The surface this binder covered on YceD, a large ribosomal RNA subunit accumulation protein from Pseudomonadota, was mostly helical and rich in acidic side chains, with a hydrophobic stretch running into a loop. The structures and binding outcomes here were all computed, and none was measured.

The target sequence was: MKHEFVARHLPIAAFASAEADLVGDERLARFERLLEETHGLGAETLVSYAAQGAMQTDAAGVDEPWMHLKAEAVLPLTCQRCLGPVDVPVSFERDFRFVATEALAEVEDEESEEDVLVLSKSFNLLELIEDELLMTLPAAPKHDTCPQAVKLQVADPGFEDAPEEKPNPFAVLEQLKKAPK

The starting design, a 67-residue minibinder, was: NNKKKKKKKKKIKIKKYTFGLIRIFLKVLDRVEKEVKKEGDEKEAESIIRRKKRLLIKRLKEKIKKL

The predicted pose of the binder on its target:
Amino acid sequence: MKHEFVARHLPIAAFASAEADLVGDERLARFERLLEETHGLGAETLVSYAAQGAMQTDAAGVDEPWMHLKAEAVLPLTCQRCLGPVDVPVSFERDFRFVATEALAEVEDEESEEDVLVLSKSFNLLELIEDELLMTLPAAPKHDTCPQAVKLQVADPGFEDAPEEKPNPFAVLEQLKKAPK
Amino acid sequence: NNKKKKKKKKKIKIKKYTFGLIRIFLKVLDRVEKEVKKEGDEKEAESIIRRKKRLLIKRLKEKIKKL
């Protein structure tokens, strides 16, 4: 019987020993933390990923599980110039090596080009993918050329023409009462 | 005076970028704590938290080098 590997609960040692491939697409809506960054836009957009397991023998003759992981998506972030949506391609490709304890991982990770992780019987691959994609986000997404000319006066004339804020605490409370019912 | 204004704008940009990175860092860690409490395995949870902190620090260093 062919065993299907499940990305959310990936048995790393079995995955590596089988030299398996796990290729998938997940909707952005599945990645709650990424969807927060897009303000709910692009929920149907696909995050594509590919994981390949391998076993490699180190210089001491010890077999170690490895995983090559890549993922990519095009995320509708907010342009910091025009405030409209901007499609930002994000991706990563990294090698991971798994060892028995976090103490070993900490020491070896400092000396390795790959990332060294602790071996897991039920590894949450989707969570790792989300973490890595979050860390690829640009600080200030912007269009190369905004599709609409930035007309801050038209988009925001009321805020600039607004009189000084009153120091009236009841006015602040009234605005809070208008918040969603 | 032009130089002083440029220096001040660069400092503000760096501070805003740092806040953005810290926010993402906390967002990654927040999910770990929620999963840990759900499963109830304290030793596995500690291992996951240590792993995530180590990776986050590495990625943060990479992004800072690109500045």
């Amino acid at each position: 019987m062919k065993h299907e590997f499940v990305a959310r609960h990936l048995p790393i040692a079995a995955f590596a020993s089988a030299e398996a491939d796990l290729v998938g697409d997940e909707r952005l809506a599945r990645f709650e933390r990424l969807l927060e960054e897009t303000h709910g836009l692009g929920a149907e957009t696909l995050v594509s990923y590919a994981a390949q397991g391998a076993m490699q023998t180190d210089a001491a003759g010890v077999d170690e599980p490895w995983m090559h992981l890549k993922a990519e998506a095009v995320l509708p972030l907010t342009c910091q110039r025009c405030l409209g949506p901007v499609d930002v391609p994000v991706s990563f490709e990294r090698d991971f090596r798994f060892v028995a304890t976090e103490a070993l991982a900490e020491v070896e990770d400092e000396e390795s080009e790959e990332d060294v992780l602790v071996l897991s019987k039920s590894f949450n691959l989707l969570e790792l993918i989300e973490d890595e994609l979050l860390m690829t986000l640009p600080a200030a997404p912007k269009h190369d050329t905004c599709p609409q000319a930035v007309k801050l006066q038209v988009a925001d004339p009321g805020f600039e023409d607004a009189p000084e804020e009153k120091p009236n605490p009841f006015a602040v409370l009234e605005q809070l009462k208008k918040a969603p019912k | 005076n032009n130089k002083k204004k440029k220096k001040k704008k660069k400092k503000i940009k760096i501070k805003k970028y740092t806040f953005g990175l810290i926010r993402i860092f906390l967002k990654v860690l927040d999910r770990v704590e929620k999963e840990v409490k759900k499963e109830g395995d304290e030793k596995e949870a500690e291992s996951i938290i240590r792993r995530k902190k180590r990776l986050l620090i590495k990625r943060l260093k990479e992004k800072i080098k690109k500045l």

The binder lay against the target with two helices joined by a loop. Each variant was built on the working design, the best found up to that point, and compared with it. Substitutions always refer to the binder.

## Variant 1

K52R + R54Y, both in the second helix, was a poorer predicted binder than the start. R52 kept the lysine's salt bridges to target E127 and D131. R54 had paired with target E102 and D109 and hydrogen-bonded to the V116 backbone, whereas tyrosine reached only D109, in a shifted pose. Losing a positive charge among acids was the likelier cost.

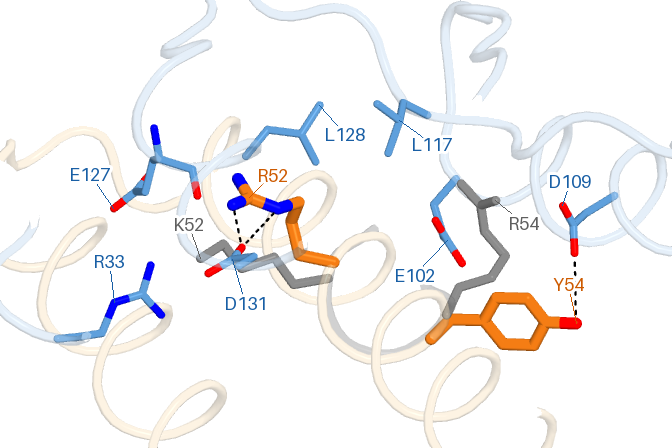
R54Y and K52R near target E102, D109, E127 and D131, with old side chains in gray, new ones in orange and target residues in blue. In every panel, a dashed line is a polar contact in that particular model; the discussion ignores those that don't recur across predictions.

## Variant 2

S47H + R54M + E62Y underperformed badly in silico, and the binder could not be placed reliably. S47 had only grazed the target, but methionine could not replace the ionic bonds of R54, nor tyrosine the bridge from E62 to target R94. Either loss may have mattered.

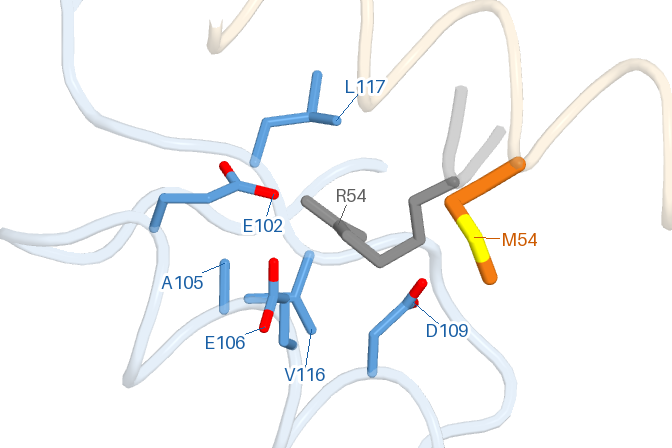
R54M, with the variant laid onto the earlier design's pose, near target E102, E106, D109 and V116.

## Variant 3

G20N + F25Y + K63R was predicted to stabilize the complex and became the working design. In the first helix, G20 and F25 had made no lasting contact. Now N20 hydrogen-bonded to the backbone of target A139, and Y25 to that of M135, each also resting against its partner. In the second helix, R63 kept the lysine's bonds to the M135 and L137 backbone.

The pose shifted, bringing binder I22, I24 and L26 against target V172, L137 and L176, respectively. Adding amide and hydroxyl donors beside exposed backbone plausibly helped, though no substitution was tested alone.

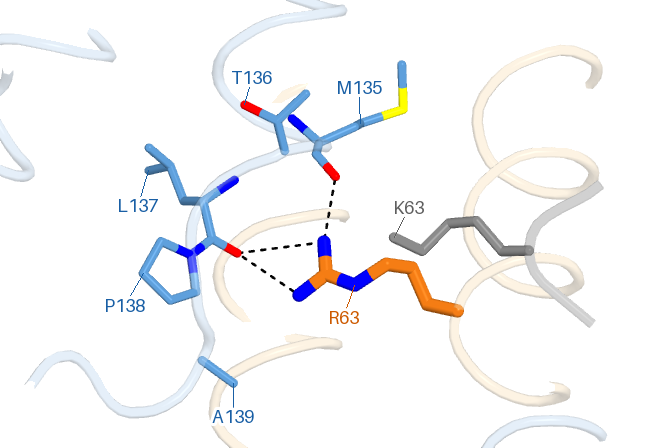
K63R beside the target stretch from M135 to A139.

## Variant 4

Y17Q + A45G + R63K was expected to hurt binding. Glutamine scarcely reached target A139, where the ring of Y17 had rested, and K63 bonded to the M135 backbone but no longer to L137. Position 45 stayed off the interface, though glycine may have loosened the second helix.

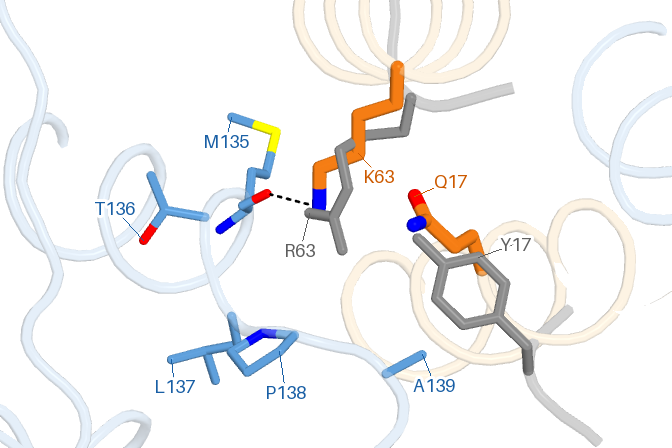
R63K and Y17Q near target M135, L137 and A139.

## Variant 5

I22Y + E33M + K52Q was predicted to destabilize the complex severely. Y22 lost the isoleucine's contact with target V172, while loop position 33 had hardly been involved. Q52 offered a hydrogen bond to target D131 in place of salt bridges to E127 and D131, probably a poor exchange. The pose moved too, and binder Y25 came away from M135.

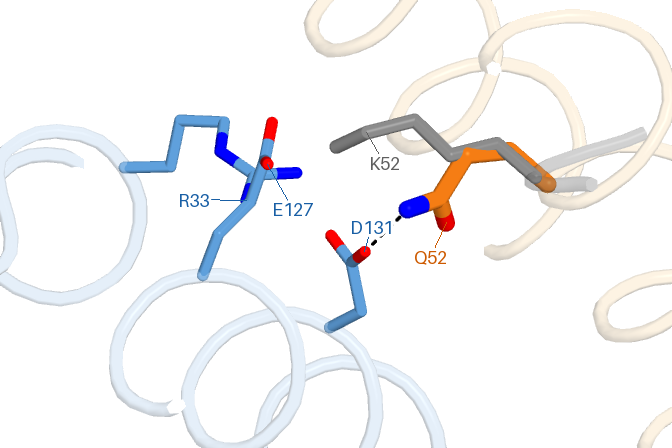
K52Q near target R33, E127 and D131.

## Variant 6

K15R + L29A + E46R underperformed the working design in silico. Positions 15 and 29, in the first helix, had no stable partner before or after. In the second helix, reversing the charge of E46 removed its salt bridge to target K181. The binder also shifted, with I24 and V28 leaving target L137 and M135, so the cost may have been partly indirect.

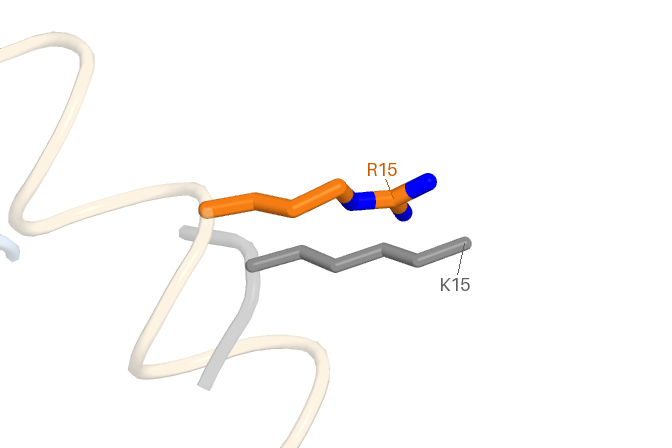
K15R, with the old binder laid onto the new pose and no target residue close enough to be drawn.

## Variant 7

Y25I + K27V gave a poorer predicted binder. Isoleucine, with no hydroxyl, lost the tyrosine's hold on target M135. V27 still touched target R33 and L134 but gave up the lysine's salt bridges to E36 and E37. Hydrophobic bulk alone seemed insufficient at one or both of these first-helix positions.

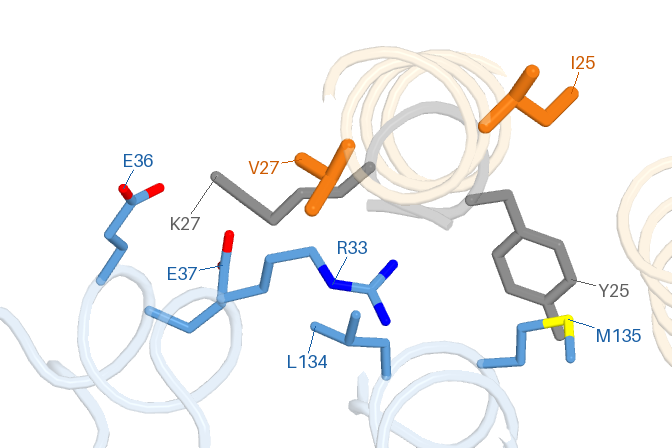
K27V and Y25I near target R33, E36, E37, L134 and M135.

## Variant 8

With E33M + I49L + R59A, predicted binding fell sharply, and no dependable placement emerged. Binder E33 and I49 had met only the target's terminal K181. R59, in the second helix, had bridged target D115 and E132 while lying against R94 and M135. Alanine could supply neither that reach nor that charge, making it the main suspect.

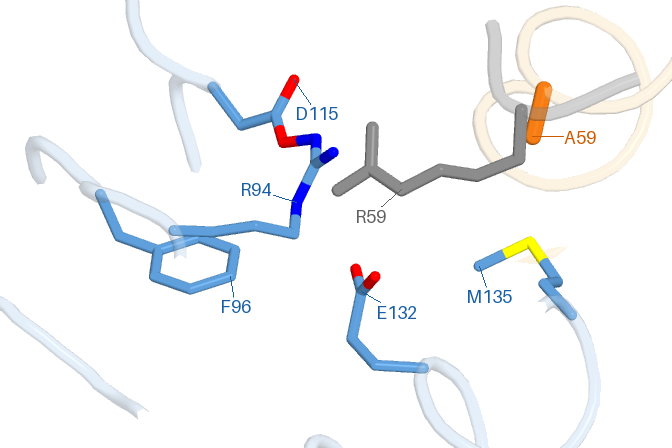
R59A near target R94, D115, E132 and M135.

## Variant 9

I12V + L21Y + L29P was a much poorer predicted binder. Position 12 had been marginal. L21 had rested on target A139, but in the shifted pose Y21 bonded to the M135 backbone, and binder Y25 lost its packing there. P29 touched target R33, yet proline may have distorted the end of the first helix.

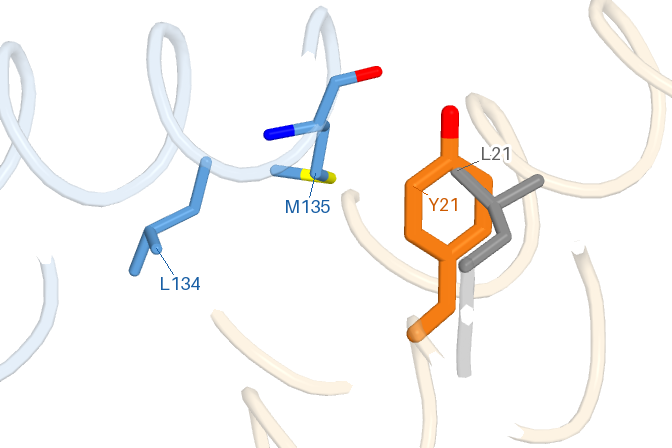
L21Y, with the old binder laid onto the new pose, near target L134 and M135.

## Variant 10

R51Q + R54Q was expected to hurt binding greatly. Q51 traded contact with target L117 for a backbone hydrogen bond to V118. Q54 merely brushed E106, abandoning the arginine's network around E102 and D109. Binder S47 and R50 picked up E102 as the pose moved, but this apparently could not offset the charge lost from the second helix.

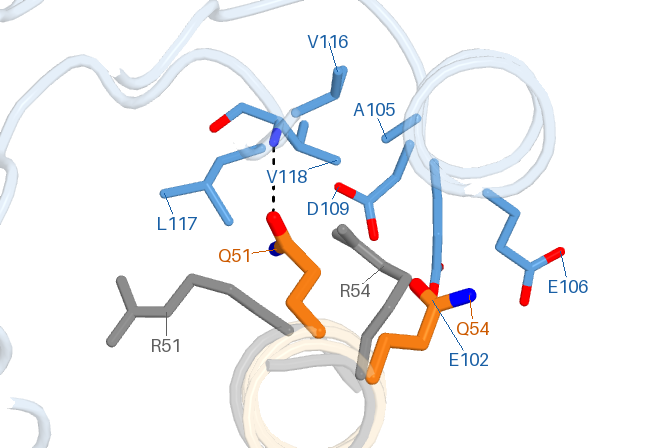
R54Q and R51Q near target E102, E106, D109, L117 and V118.

## Variant 11

F19W + K27E underperformed by a wide margin in silico. Neither aromatic residue at position 19 engaged the target. K27 had paired with target E36 and E37, whereas E27 put a negative charge beside E37, and neighboring binder V28 lost its backbone bond to R33. Repulsion was the natural explanation.

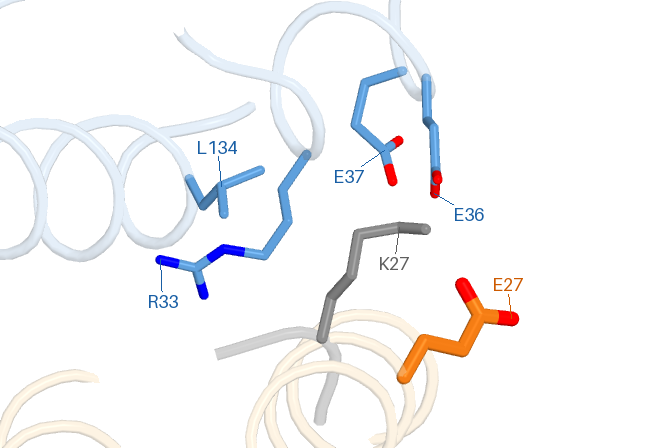
K27E near target R33, E36, E37 and L134.

## Variant 12

E46L + R51K + L55V was predicted to destabilize the complex substantially. L46 could not keep the bridge to target K181. Binder R51 and L55 had both leaned on target L117, but K51 left it and the shorter V55 only skimmed it. Keeping charge or hydrophobicity was perhaps not enough when the shape changed.

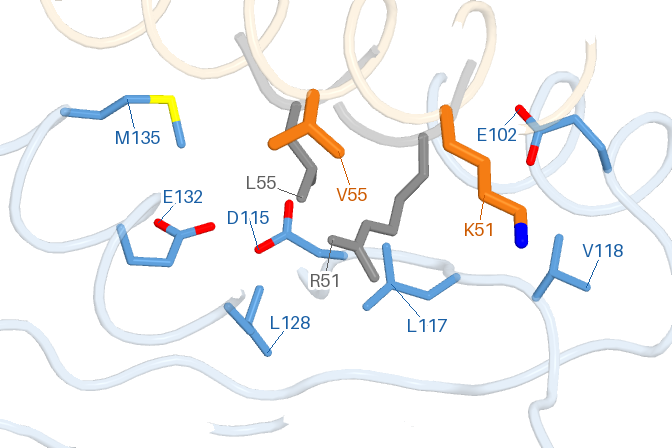
L55V and R51K near target E102, D115, L117, E132 and M135.

## Variant 13

K10R + K16I + E33K came out as a poorer predicted binder. These first-helix and loop positions had little or no target contact before or after. Binder V28 slipped off target M135, but the contacts offered no clear explanation.

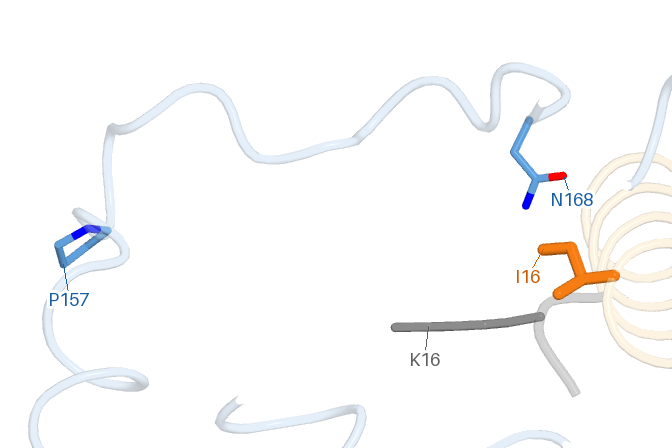
K16I with target P157 and N168.

## Variant 14

L21F + R50E + K58E was expected to hurt binding severely, and the modelled complex had no trustworthy arrangement. L21 had touched target A139. In the second helix, R50 had paired with target E106, and K58 with D109 and D115. Glutamates facing those acids would probably be repelled, which obscured any effect of the phenylalanine.

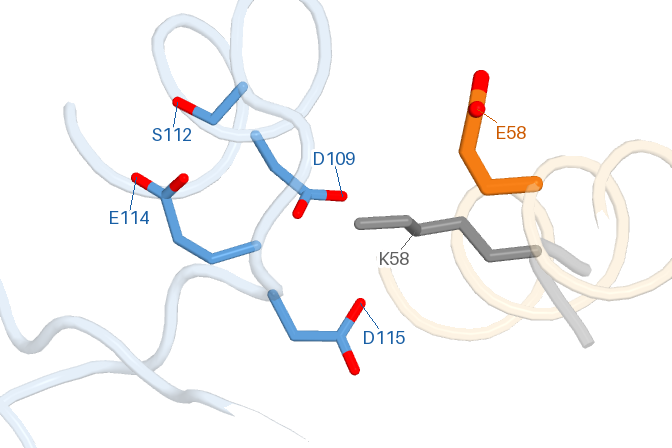
K58E near target D109, S112, E114 and D115.

## Variant 15

K13E + L29F outperformed the working design in silico and was carried forward. Position 13 remained out of contact, and F29, unlike the leucine, just reached target R33. The pose shifted, and the binder's loop engaged: D30 lay against target R33, K34 paired with E32, and E35 hydrogen-bonded to N124. Contacts with target V172 and L176 disappeared, suggesting they were dispensable. The benefit seemed indirect and could not be assigned to either substitution.

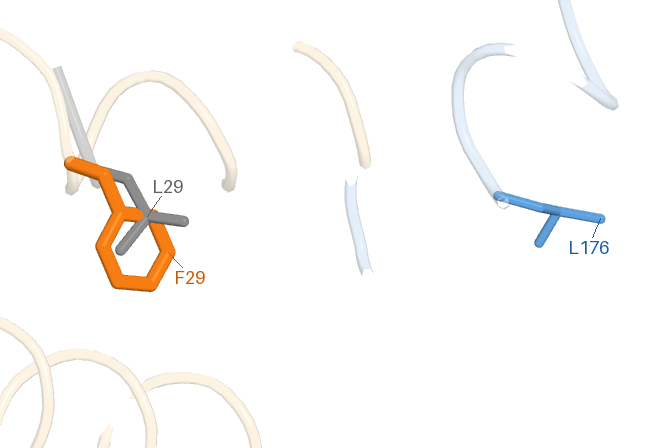
L29F with target L176.

## What this target wants

The best design carried K13E + G20N + F25Y + L29F + K63R and was a far better predicted binder than the start.

Its sequence was: NNKKKKKKKKKIEIKKYTFNLIRIYLKVFDRVEKEVKKEGDEKEAESIIRRKKRLLIKRLKERIKKL

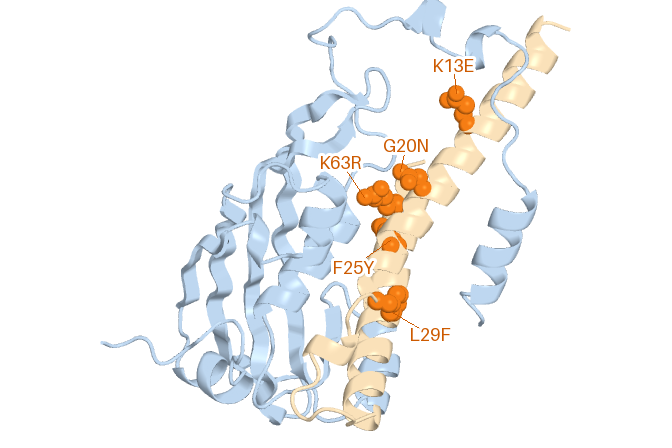
The whole final complex, with the target in pale blue, the binder in pale orange and side chains that differ from the start as orange spheres.

Since substitutions always came in groups, the lessons for single positions remained inferences. The predictions favored long, positive side chains facing the target's acids: binder K27 at E36 and E37, R50 and R54 around E102, E106 and D109, R51 and K52 at E127 and D131, and K58 and R59 around D115. Binder E62 answered the target's positive R94.

Along the target stretch from L134 to A139, they favored backbone hydrogen-bond donors at binder N20, Y25 and R63, with nonpolar contact from Y17, L21, I24 and V28. Leucine at binder position 55 suited target L117.

The predictions argued against neutralizing or reversing the positive charges that face those acids, shortening the side chains that pack at the interface, and placing glycine or proline in the helices.